Client: The target is adenine phosphoribosyltransferase from Thermoanaerobacter pseudethanolicus.

Target sequence: MTLEEIKMMIREIPDFPKKGIKFKDITPVLKDAKAFNYSIEMLAKALEGRKFDLIAAPEARGFLFGAPLAYRLGVGFVPVRKPGKLPAETLSYEYELEYGTDSLEIHKDAVLEGQRVVIVDDLLATGGTIYASAKLVESLGGIVDSIIFLTELTFLDGRKKLDGYDIISLIKF

Starting minibinder: SRKKKRADRLLNQFKVLYKELRKIEAAGGSVDDEALVDAALEKVREYDPKAPEYEKNLRDFVDAYRIMAGEGLEIFVIQYLKLFKKQ

Structure prediction before any mutation:
């Protein structure tokens, strides 16, 4: 299996949710056991030789790759969630969208001072969600080792938002 | 350009609408409640008196908000405004 084959499995849904809009659908990759396993193995391979303590990922699609990757690599997993979703004391970070602001939260005890964290998501778009996630990790005294994505929409230039971090993407659109 | 200014105007209306839809949910309401959405749209009309000219576009944003729960909404907005600018 190859990354090009994974790329071809990602569906482009025309006119969803509205006419003229094109939506990238990763669910065929998730459903196919060989494709999903291969995607996790390639993410793990891209991190080979790195030393880190935790994987962090934002909800909801980041969980779909971050948790299996943490299991595969034998490290802990830390969720980053929308406000009000985590059951204990949290730290919050507000970030900008094209059309407003949003925020994300992490448990105050999620990362210990000096721990190294890899941040994982399915797709790099504008980078705002991941930038917020990186700032939450750093606010707890963690070190962002790298940020890794299965896919990247290069025309949105999300790498610019994440300047200063080590960015890895496996599949570019 | 005039097309860019029209798109920027719609984006500013989207910003007001997004804030109001988030307020509905923060208060425990549902964005499926048409009365609450109509009140949100009225806030956009108070912000920009030309909002009635963009009624279809604002309704498209509400529909996208309902479907995407925020995860694909930013990509939707970027694509949507590019299409709108070409009109």
């Amino acid at each position: 299996m190859t990354l090009e084959e994974i790329k071809m499995m990602i569906r482009e849904i025309p006119d969803f949710p509205k006419k003229g809009i094109k939506f990238k659908d990763i669910t065929p990759v998730l459903k196919d056991a060989k494709a999903f396993n291969y995607s996790i193995e390639m993410l793990a391979k891209a991190l080979e030789g790195r030393k880190f303590d935790l994987i962090a990922a934002p909800e909801a699609r980041g969980f779909l790759f971050g948790a299996p990757l943490a299991y595969r690599l034998g490290v802990g997993f830390v969720p980053v969630r929308k406000p009000g979703k985590l059951p204990a004391e949290t730290l919050s970070y507000e970030y900008e969208l094209e059309y407003g602001t949003d925020s994300l939260e992490i448990h105050k005890d999620a990362v210990l001072e000096g721990q190294r964290v890899v941040i994982v998501d399915d797709l790099l778009a504008t980078g705002g969600t991941i930038y917020a996630s990186a700032k939450l990790v750093e606010s707890l005294g963690g070190i962002v080792d790298s940020i890794i994505f299965l896919t990247e929409l290069t025309f949105l230039d999300g790498r610019k938002k994440l300047d200063g971090y080590d960015i890895i993407s496996l599949i570019k659109f | 350009s005039r097309k860019k200014k029209r798109a920027d105007r719609l984006l500013n209306q989207f910003k007001v609408l997004y804030k109001e839809l988030r307020k509905i949910e923060a208060a425990g309401g549902s964005v499926d409640d048409e009365a609450l959405v109509d009140a949100a749209l009225e806030k956009v009309r108070e912000y920009d008196p030309k909002a009635p000219e963009y009624e279809k576009n604002l309704r498209d944003f509400v529909d996208a908000y309902r479907i995407m729960a925020g995860e694909g909404l930013e990509i939707f907005v970027i694509q949507y405004l590019k299409l709108f600018k070409k009109q």

Consultant: Every structure and binding outcome here is a computer prediction, not a measurement.

Client: The first variant gives the binder tyrosine in place of Arg22, tryptophan in place of Ile67 and tyrosine in place of Glu74. On the target, the arginine pairs with Asp102, the isoleucine touches Phe16, and the glutamate hydrogen-bonds to Glu98, Tyr99 and Thr126. Would this compromise the hold?

Consultant: Yes, likely severely, so the starting design remains our reference. No reliable pose emerges. Three new aromatic rings may be hard to accommodate, though none can be blamed alone.

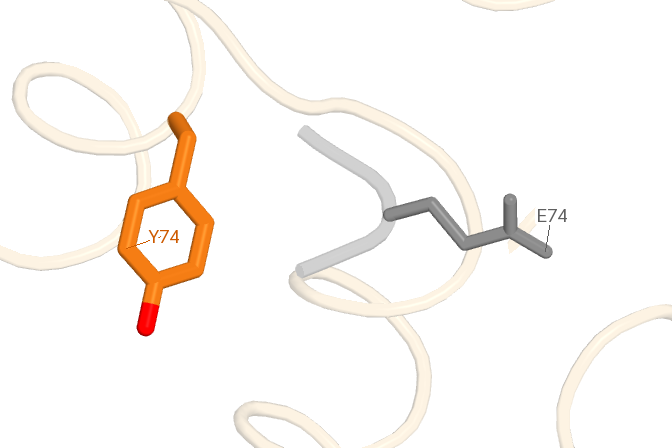
Tyrosine in place of binder Glu74, with the old binder overlaid on the new pose, old side chain gray, new orange, and no target residue (otherwise blue) near enough to draw. Each close-up shows one of several predicted models, with close polar atoms joined by dashes; the text goes by what most predictions agree on, which may be fewer bonds.

Client: Next come arginine in place of Leu11, lysine in place of Ala64, aspartate in place of Ala69 and serine in place of Glu74. The leucine touches target Glu98 and Tyr99; the alanines graze target Pro17 and Lys82, respectively. Is the binder likely to be stickier?

Consultant: No, probably less sticky, though that is uncertain. The arginine pairs with target Glu98 and the aspartate with target Lys82, while the serine makes little contact. The lysine sits near target Lys18, which loses its salt bridge to binder Asp63, so repulsion may offset the gains.

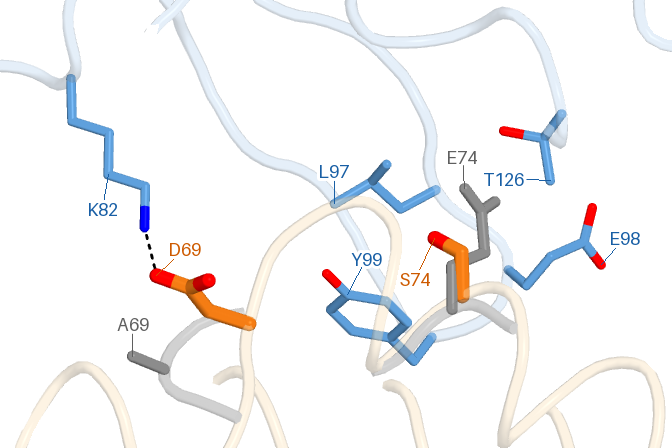
Serine in place of binder Glu74 and aspartate in place of Ala69, with target Lys82, Glu98, Tyr99 and Thr126.

Client: Take valine in place of Glu71, phenylalanine in place of Leu73, leucine in place of Val77 and isoleucine in place of Tyr80. Binder Glu71 has no steady partner, Leu73 and Val77 meet target Tyr99, and binder Tyr80 meets target Ile21. Describe the binding.

Consultant: It is predicted to bind far more weakly than the reference, without a dependable pose. Larger side chains in the binder's fourth helix may crowd target Tyr99.

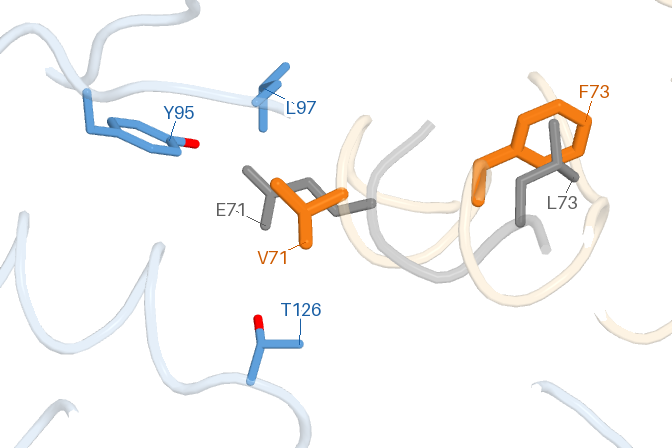
Valine in place of binder Glu71 and phenylalanine in place of Leu73, old binder overlaid, with target Tyr95, Leu97 and Thr126.

Client: Consider leucine in place of Lys15, glutamine in place of Glu71 and tryptophan in place of Ile75. The lysine rests against target Tyr99, the isoleucine against target Ala125 and Leu153. Gain or loss, in your view?

Consultant: Seemingly a large loss, with no trustworthy predicted contacts. Tryptophan may be too big for the isoleucine's space.

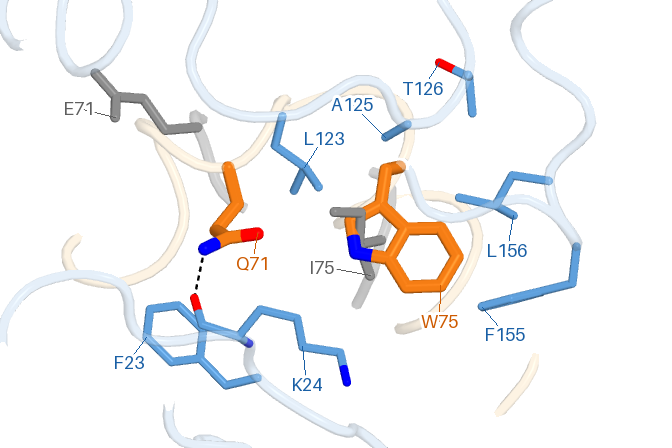
Glutamine in place of binder Glu71 and tryptophan in place of Ile75, with target Phe23, Ala125, Thr126 and Phe155.

Client: Would leucine in place of Lys15, glutamate in place of Leu73 and methionine in place of Ile75 compromise the hold? The originals contact target Tyr99, Ala125 and Leu153.

Consultant: Yes, likely badly, and the binder's placement becomes uncertain. Burying a charge where leucine met an aromatic ring could be costly.

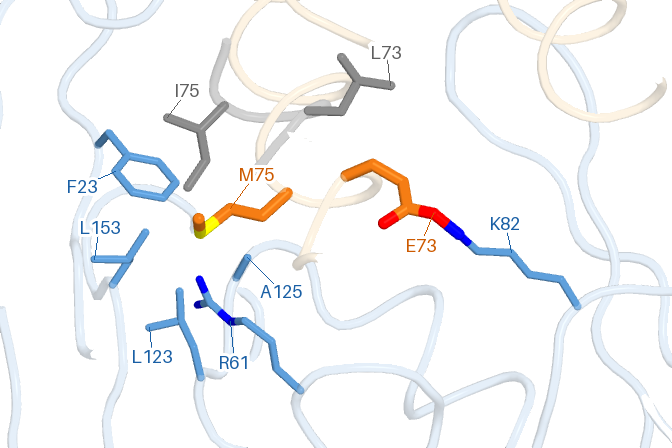
Methionine in place of binder Ile75 and glutamate in place of Leu73, old binder overlaid, with target Arg61, Lys82, Ala125 and Leu153.

Client: Are tryptophan in place of Leu11, serine in place of Leu73 and serine in place of Glu74 likely to make the binder stickier? All three originals touch target Tyr99.

Consultant: No, likely far less sticky, with no convincing pose. Reshaping so much of that tyrosine's surroundings may undo its packing.

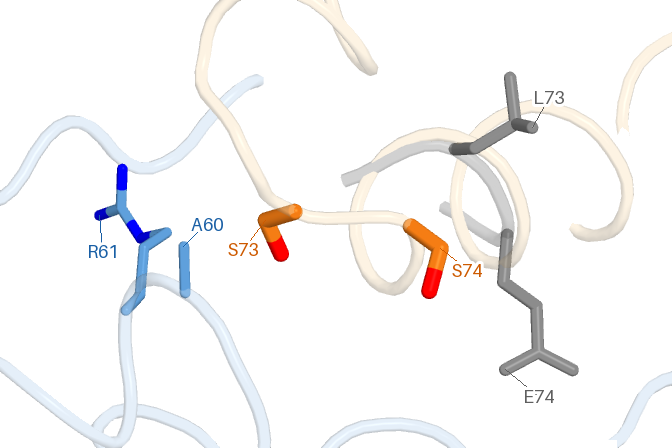
Serines in place of binder Glu74 and Leu73, old binder overlaid, with target Ala60 and Arg61.

Client: Describe binding with lysine in place of Arg2, aspartate in place of Glu71 and leucine in place of Ile75. Only the isoleucine has steady partners, target Ala125 and Leu153.

Consultant: It is predicted to bind much as the reference does, and is not kept. The aspartate hydrogen-bonds to target Thr129 and the leucine retains target Leu153, while binder Ile67 leaves target Phe16. These conservative edits seem to trade contacts evenly.

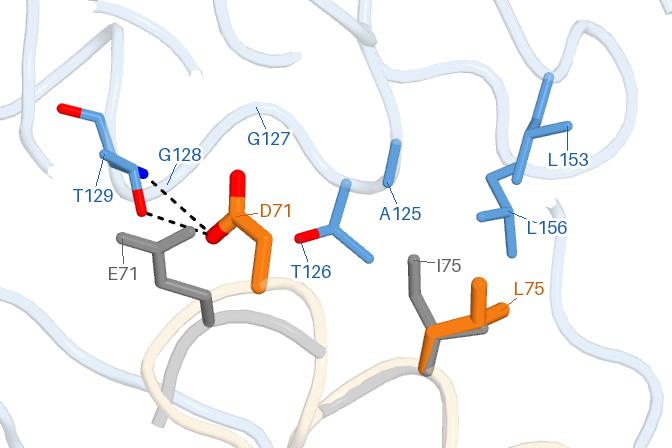
Aspartate in place of binder Glu71 and leucine in place of Ile75, old binder overlaid, with target Ala125, Thr129 and Leu153.

Client: Now asparagine in place of Ser1, glutamate in place of Lys5, lysine in place of Arg22 and glutamate in place of Leu83. The first two lack steady contacts; the arginine pairs with target Asp102 and the leucine touches target Gly20. Gain or loss?

Consultant: A predicted wash, so the reference stands. The new residues keep both partners, which may explain it. Binder Glu71 gains a hydrogen bond to target Thr126 but approaches the target's like-charged Asp121.

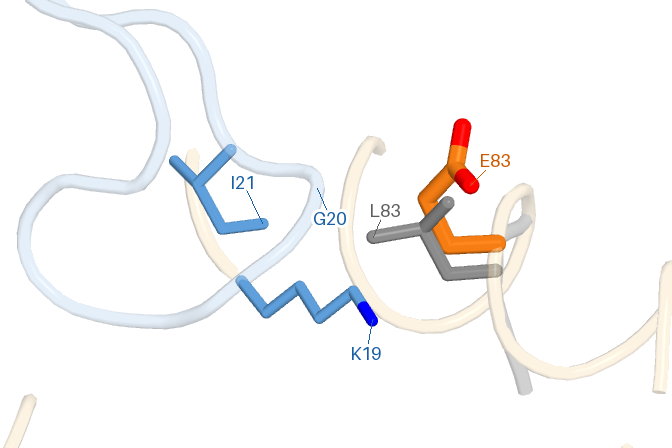
Glutamate in place of binder Leu83, with target Lys19, Gly20 and Ile21.

Client: Next are tyrosine in place of Asp60, leucine in place of Glu74, isoleucine in place of Val77 and tryptophan in place of Gln79. The aspartate pairs with target Lys18; the glutamine touches target Ile21 and bonds to the target's Lys22 backbone. Would the hold suffer?

Consultant: Yes, likely greatly, leaving no credible pose. The replacements cannot reproduce the salt bridge and probably sacrifice hydrogen bonds too.

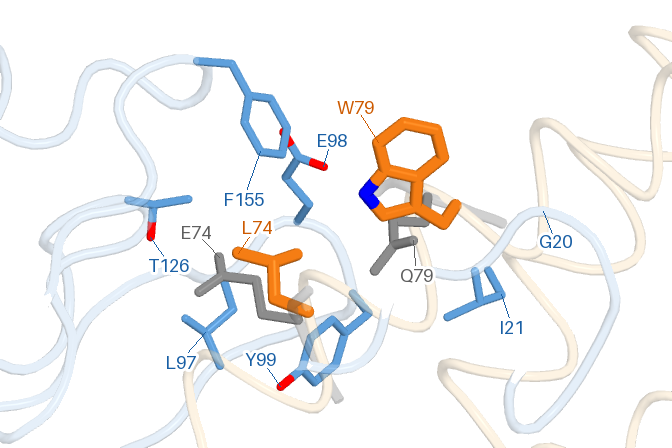
Leucine in place of binder Glu74 and tryptophan in place of Gln79, with target Ile21, Glu98, Tyr99 and Thr126.

Client: Is the binder likely stickier with isoleucine in place of Lys15, valine in place of Met68 and lysine in place of Glu74? The methionine lies against target Pro17 and Phe23; the others touch target Tyr99.

Consultant: No, likely much less sticky. New contacts cannot be read reliably, but valine may be too short to cover the methionine's nonpolar patch.

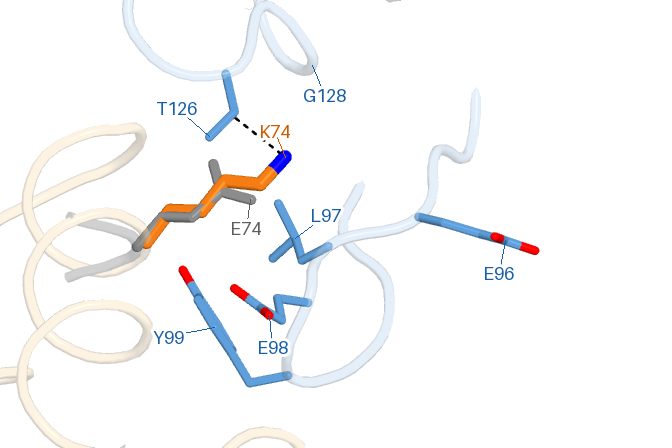
Lysine in place of binder Glu74, with target Leu97, Glu98, Tyr99 and Thr126.

Client: Describe binding with arginine in place of Lys15, lysine in place of Arg22 and serine in place of Glu74. Their present target partners include Tyr99, Asp102 and Glu98, respectively.

Consultant: It is predicted to bind more tightly, and becomes the reference. The arginine keeps target Tyr99 and hydrogen-bonds to the target's Glu98 backbone, while the lysine preserves the salt bridge. The serine only skims the surface, and binder Glu71 bonds to the target's Thr126 backbone. The new bonds and reduced repulsion near target Glu98 may both help.

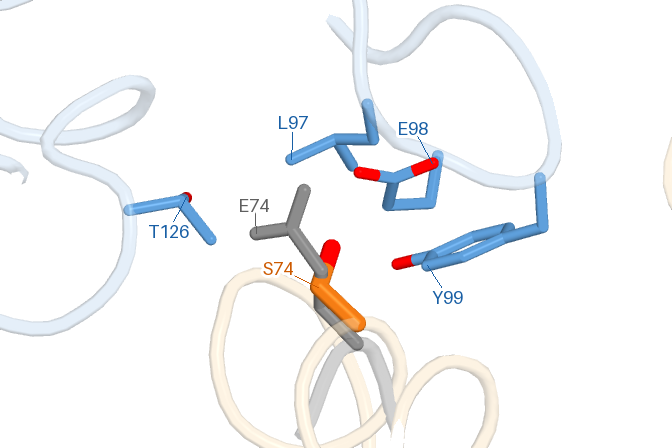
Serine in place of binder Glu74, with target Leu97, Glu98, Tyr99 and Thr126.

Client: Consider leucine in place of Arg15, histidine in place of Asp60, tyrosine in place of Asp63 and tyrosine in place of Gly70. Both aspartates pair with target Lys18, and the glycine's backbone bonds to target Tyr99. Gain or loss?

Consultant: Seemingly a heavy loss, with no clear predicted pose. The acidic pair and the arginine's hydrogen bond are removed, and the binder's loop may lack room for tyrosine.

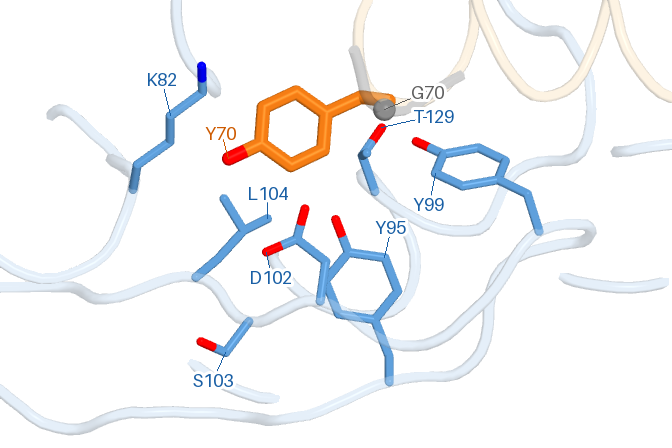
Tyrosine in place of binder Gly70, with target Lys82, Tyr95, Tyr99 and Asp102.

Client: Would aspartate in place of Asn12, leucine in place of Ile67 and aspartate in place of Glu71 compromise the hold? The asparagine has no steady partner, the isoleucine touches target Phe16 and Pro17, and the glutamate bonds to target Thr126, Gly128 and Thr129.

Consultant: Unlikely; the hold probably stays the same, and the reference stands. The leucine keeps target Phe16. Binder Asp71 keeps a bond only to target Thr129 and nears target Asp121. Binder Leu11 regains target Tyr99, perhaps compensating.

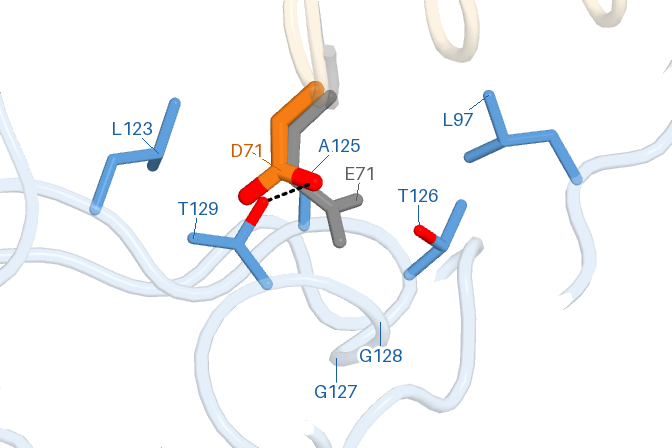
Aspartate in place of binder Glu71, with target Ala125, Thr126, Gly128 and Thr129.

Client: Take glutamate in place of Arg15, methionine in place of Gly70, arginine in place of Glu71 and methionine in place of Leu73. The old glutamate engages the target's Thr126 loop, and the rest contact target Tyr99. Likely stickier?

Consultant: No, likely far less sticky, and the pose is unreliable. The charge reversals may repel target Glu98 and break the bonds to that loop.

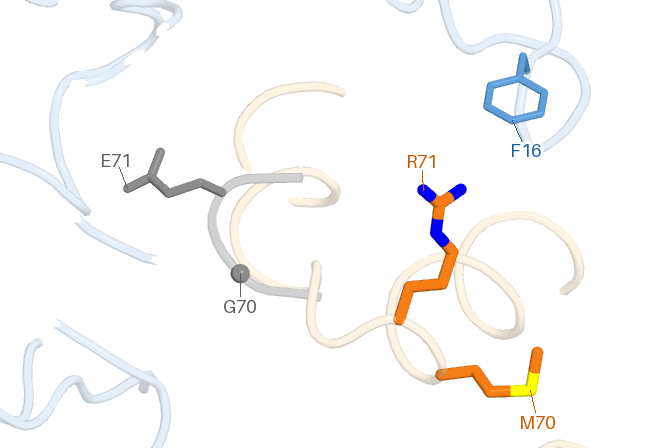
Arginine in place of binder Glu71 and methionine in place of Gly70, old binder overlaid, with target Phe16.

Client: Now methionine in place of Phe14, leucine in place of Tyr18, leucine in place of Ser74 and aspartate in place of Phe76. On the target, the first and third originals graze Tyr99, the second contacts Tyr99 through Thr101, and the fourth covers Pro17, Lys18 and Ile21. Describe the binding.

Consultant: It is expected to bind far more weakly than the reference, with no settled placement. Stripping aromatic packing from two patches is a plausible cause.

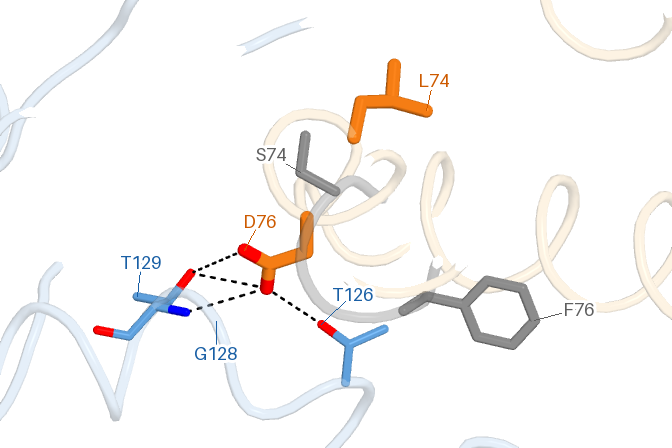
Aspartate in place of binder Phe76 and leucine in place of Ser74, old binder overlaid, with target Thr126, Gly128 and Thr129.

Client: Consider tryptophan in place of Tyr18, phenylalanine in place of Met68, aspartate in place of Gly72 and glutamate in place of Ser74. The tyrosine bonds to the target's Thr101 backbone, the methionine touches target Pro17 and Phe23, and the others make little contact. Gain or loss?

Consultant: Seemingly a gain in predicted binding, making this the reference. The tryptophan lies along target Tyr99 through Thr101, the phenylalanine adds target Phe16, and the aspartate pairs with target Arg61. The restored glutamate bonds to target Glu98 and Thr126, though binder Lys22 loses its salt bridge. Broader aromatic packing and the new charge pair may contribute, but no edit is isolated.

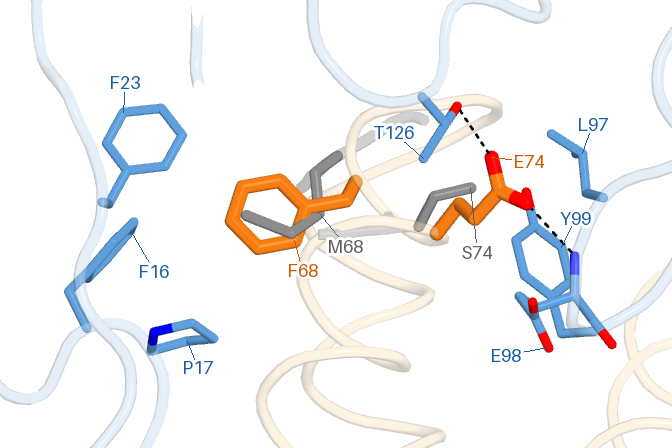
Glutamate in place of binder Ser74 and phenylalanine in place of Met68, with target Phe16, Pro17, Phe23, Glu98 and Thr126.

Client: Would alanine in place of Val62, glutamate in place of Leu83 and alanine in place of Lys85 compromise the hold? Only the leucine has a steady partner, target Gly20.

Consultant: Unlikely; the hold would probably tighten slightly, and these edits are kept. The glutamate still touches target Gly20 and the alanines gain no partners, so the contacts do not explain the gain.

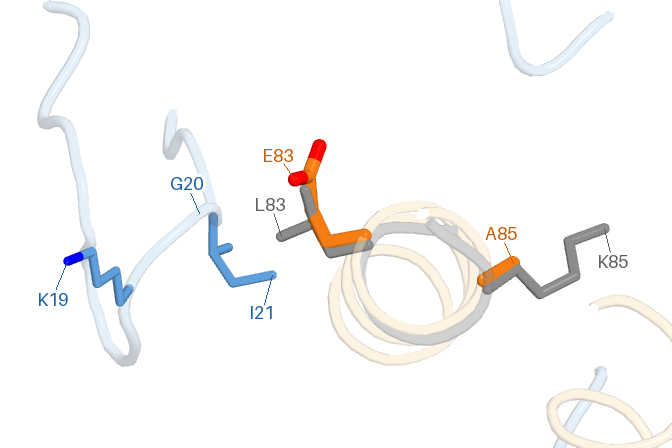
Glutamate in place of binder Leu83 and alanine in place of Lys85, with target Lys19, Gly20 and Ile21.

Client: Which design is best overall?

Consultant: That last variant, predicted to bind far better than the start, with a confidently modelled interface. Its new residues are Arg15, Trp18, Lys22, Ala62, Phe68, Asp72, Glu83 and Ala85.

Final sequence: SRKKKRADRLLNQFRVLWKELKKIEAAGGSVDDEALVDAALEKVREYDPKAPEYEKNLRDFADAYRIFAGEDLEIFVIQYLKEFAKQ

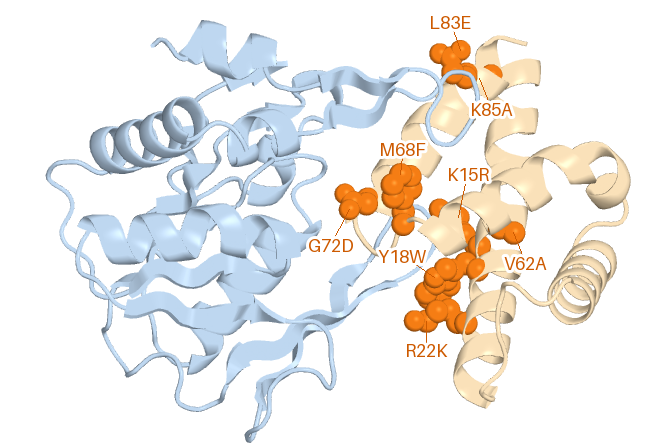
The final complex, target pale blue and binder pale orange, with side chains that differ from the start as orange spheres.

Client: What does this target want from a binder?

Consultant: The predictions favor snug packing around target Tyr99 from binder Trp18, Phe61, Leu73 and Val77, with binder Arg15 and Gly70 hydrogen-bonding to that loop. They favor aromatics at binder positions 68, 76 and 80 over the target's nonpolar Phe16, Pro17, Ile21 and Phe23, with binder Gln79 bonding to the nearby backbone. Medium aliphatic side chains at binder 75 and 78 suit target Ala125 and Leu156.

Acids are favored at binder 60 and 63 for target Lys18, at 72 for target Arg61, and at 71 for hydrogen bonds along target Thr126 to Thr129. Binder position 74 accepts glutamate or serine, depending on the accompanying edits.

The predictions disfavor variants with bulk at binder 70, tryptophan at 75, no positive charge at 15, a replacement for Leu73, or tyrosine, leucine or lysine at 74. Each comes bundled with other edits, so these cautions remain inferences.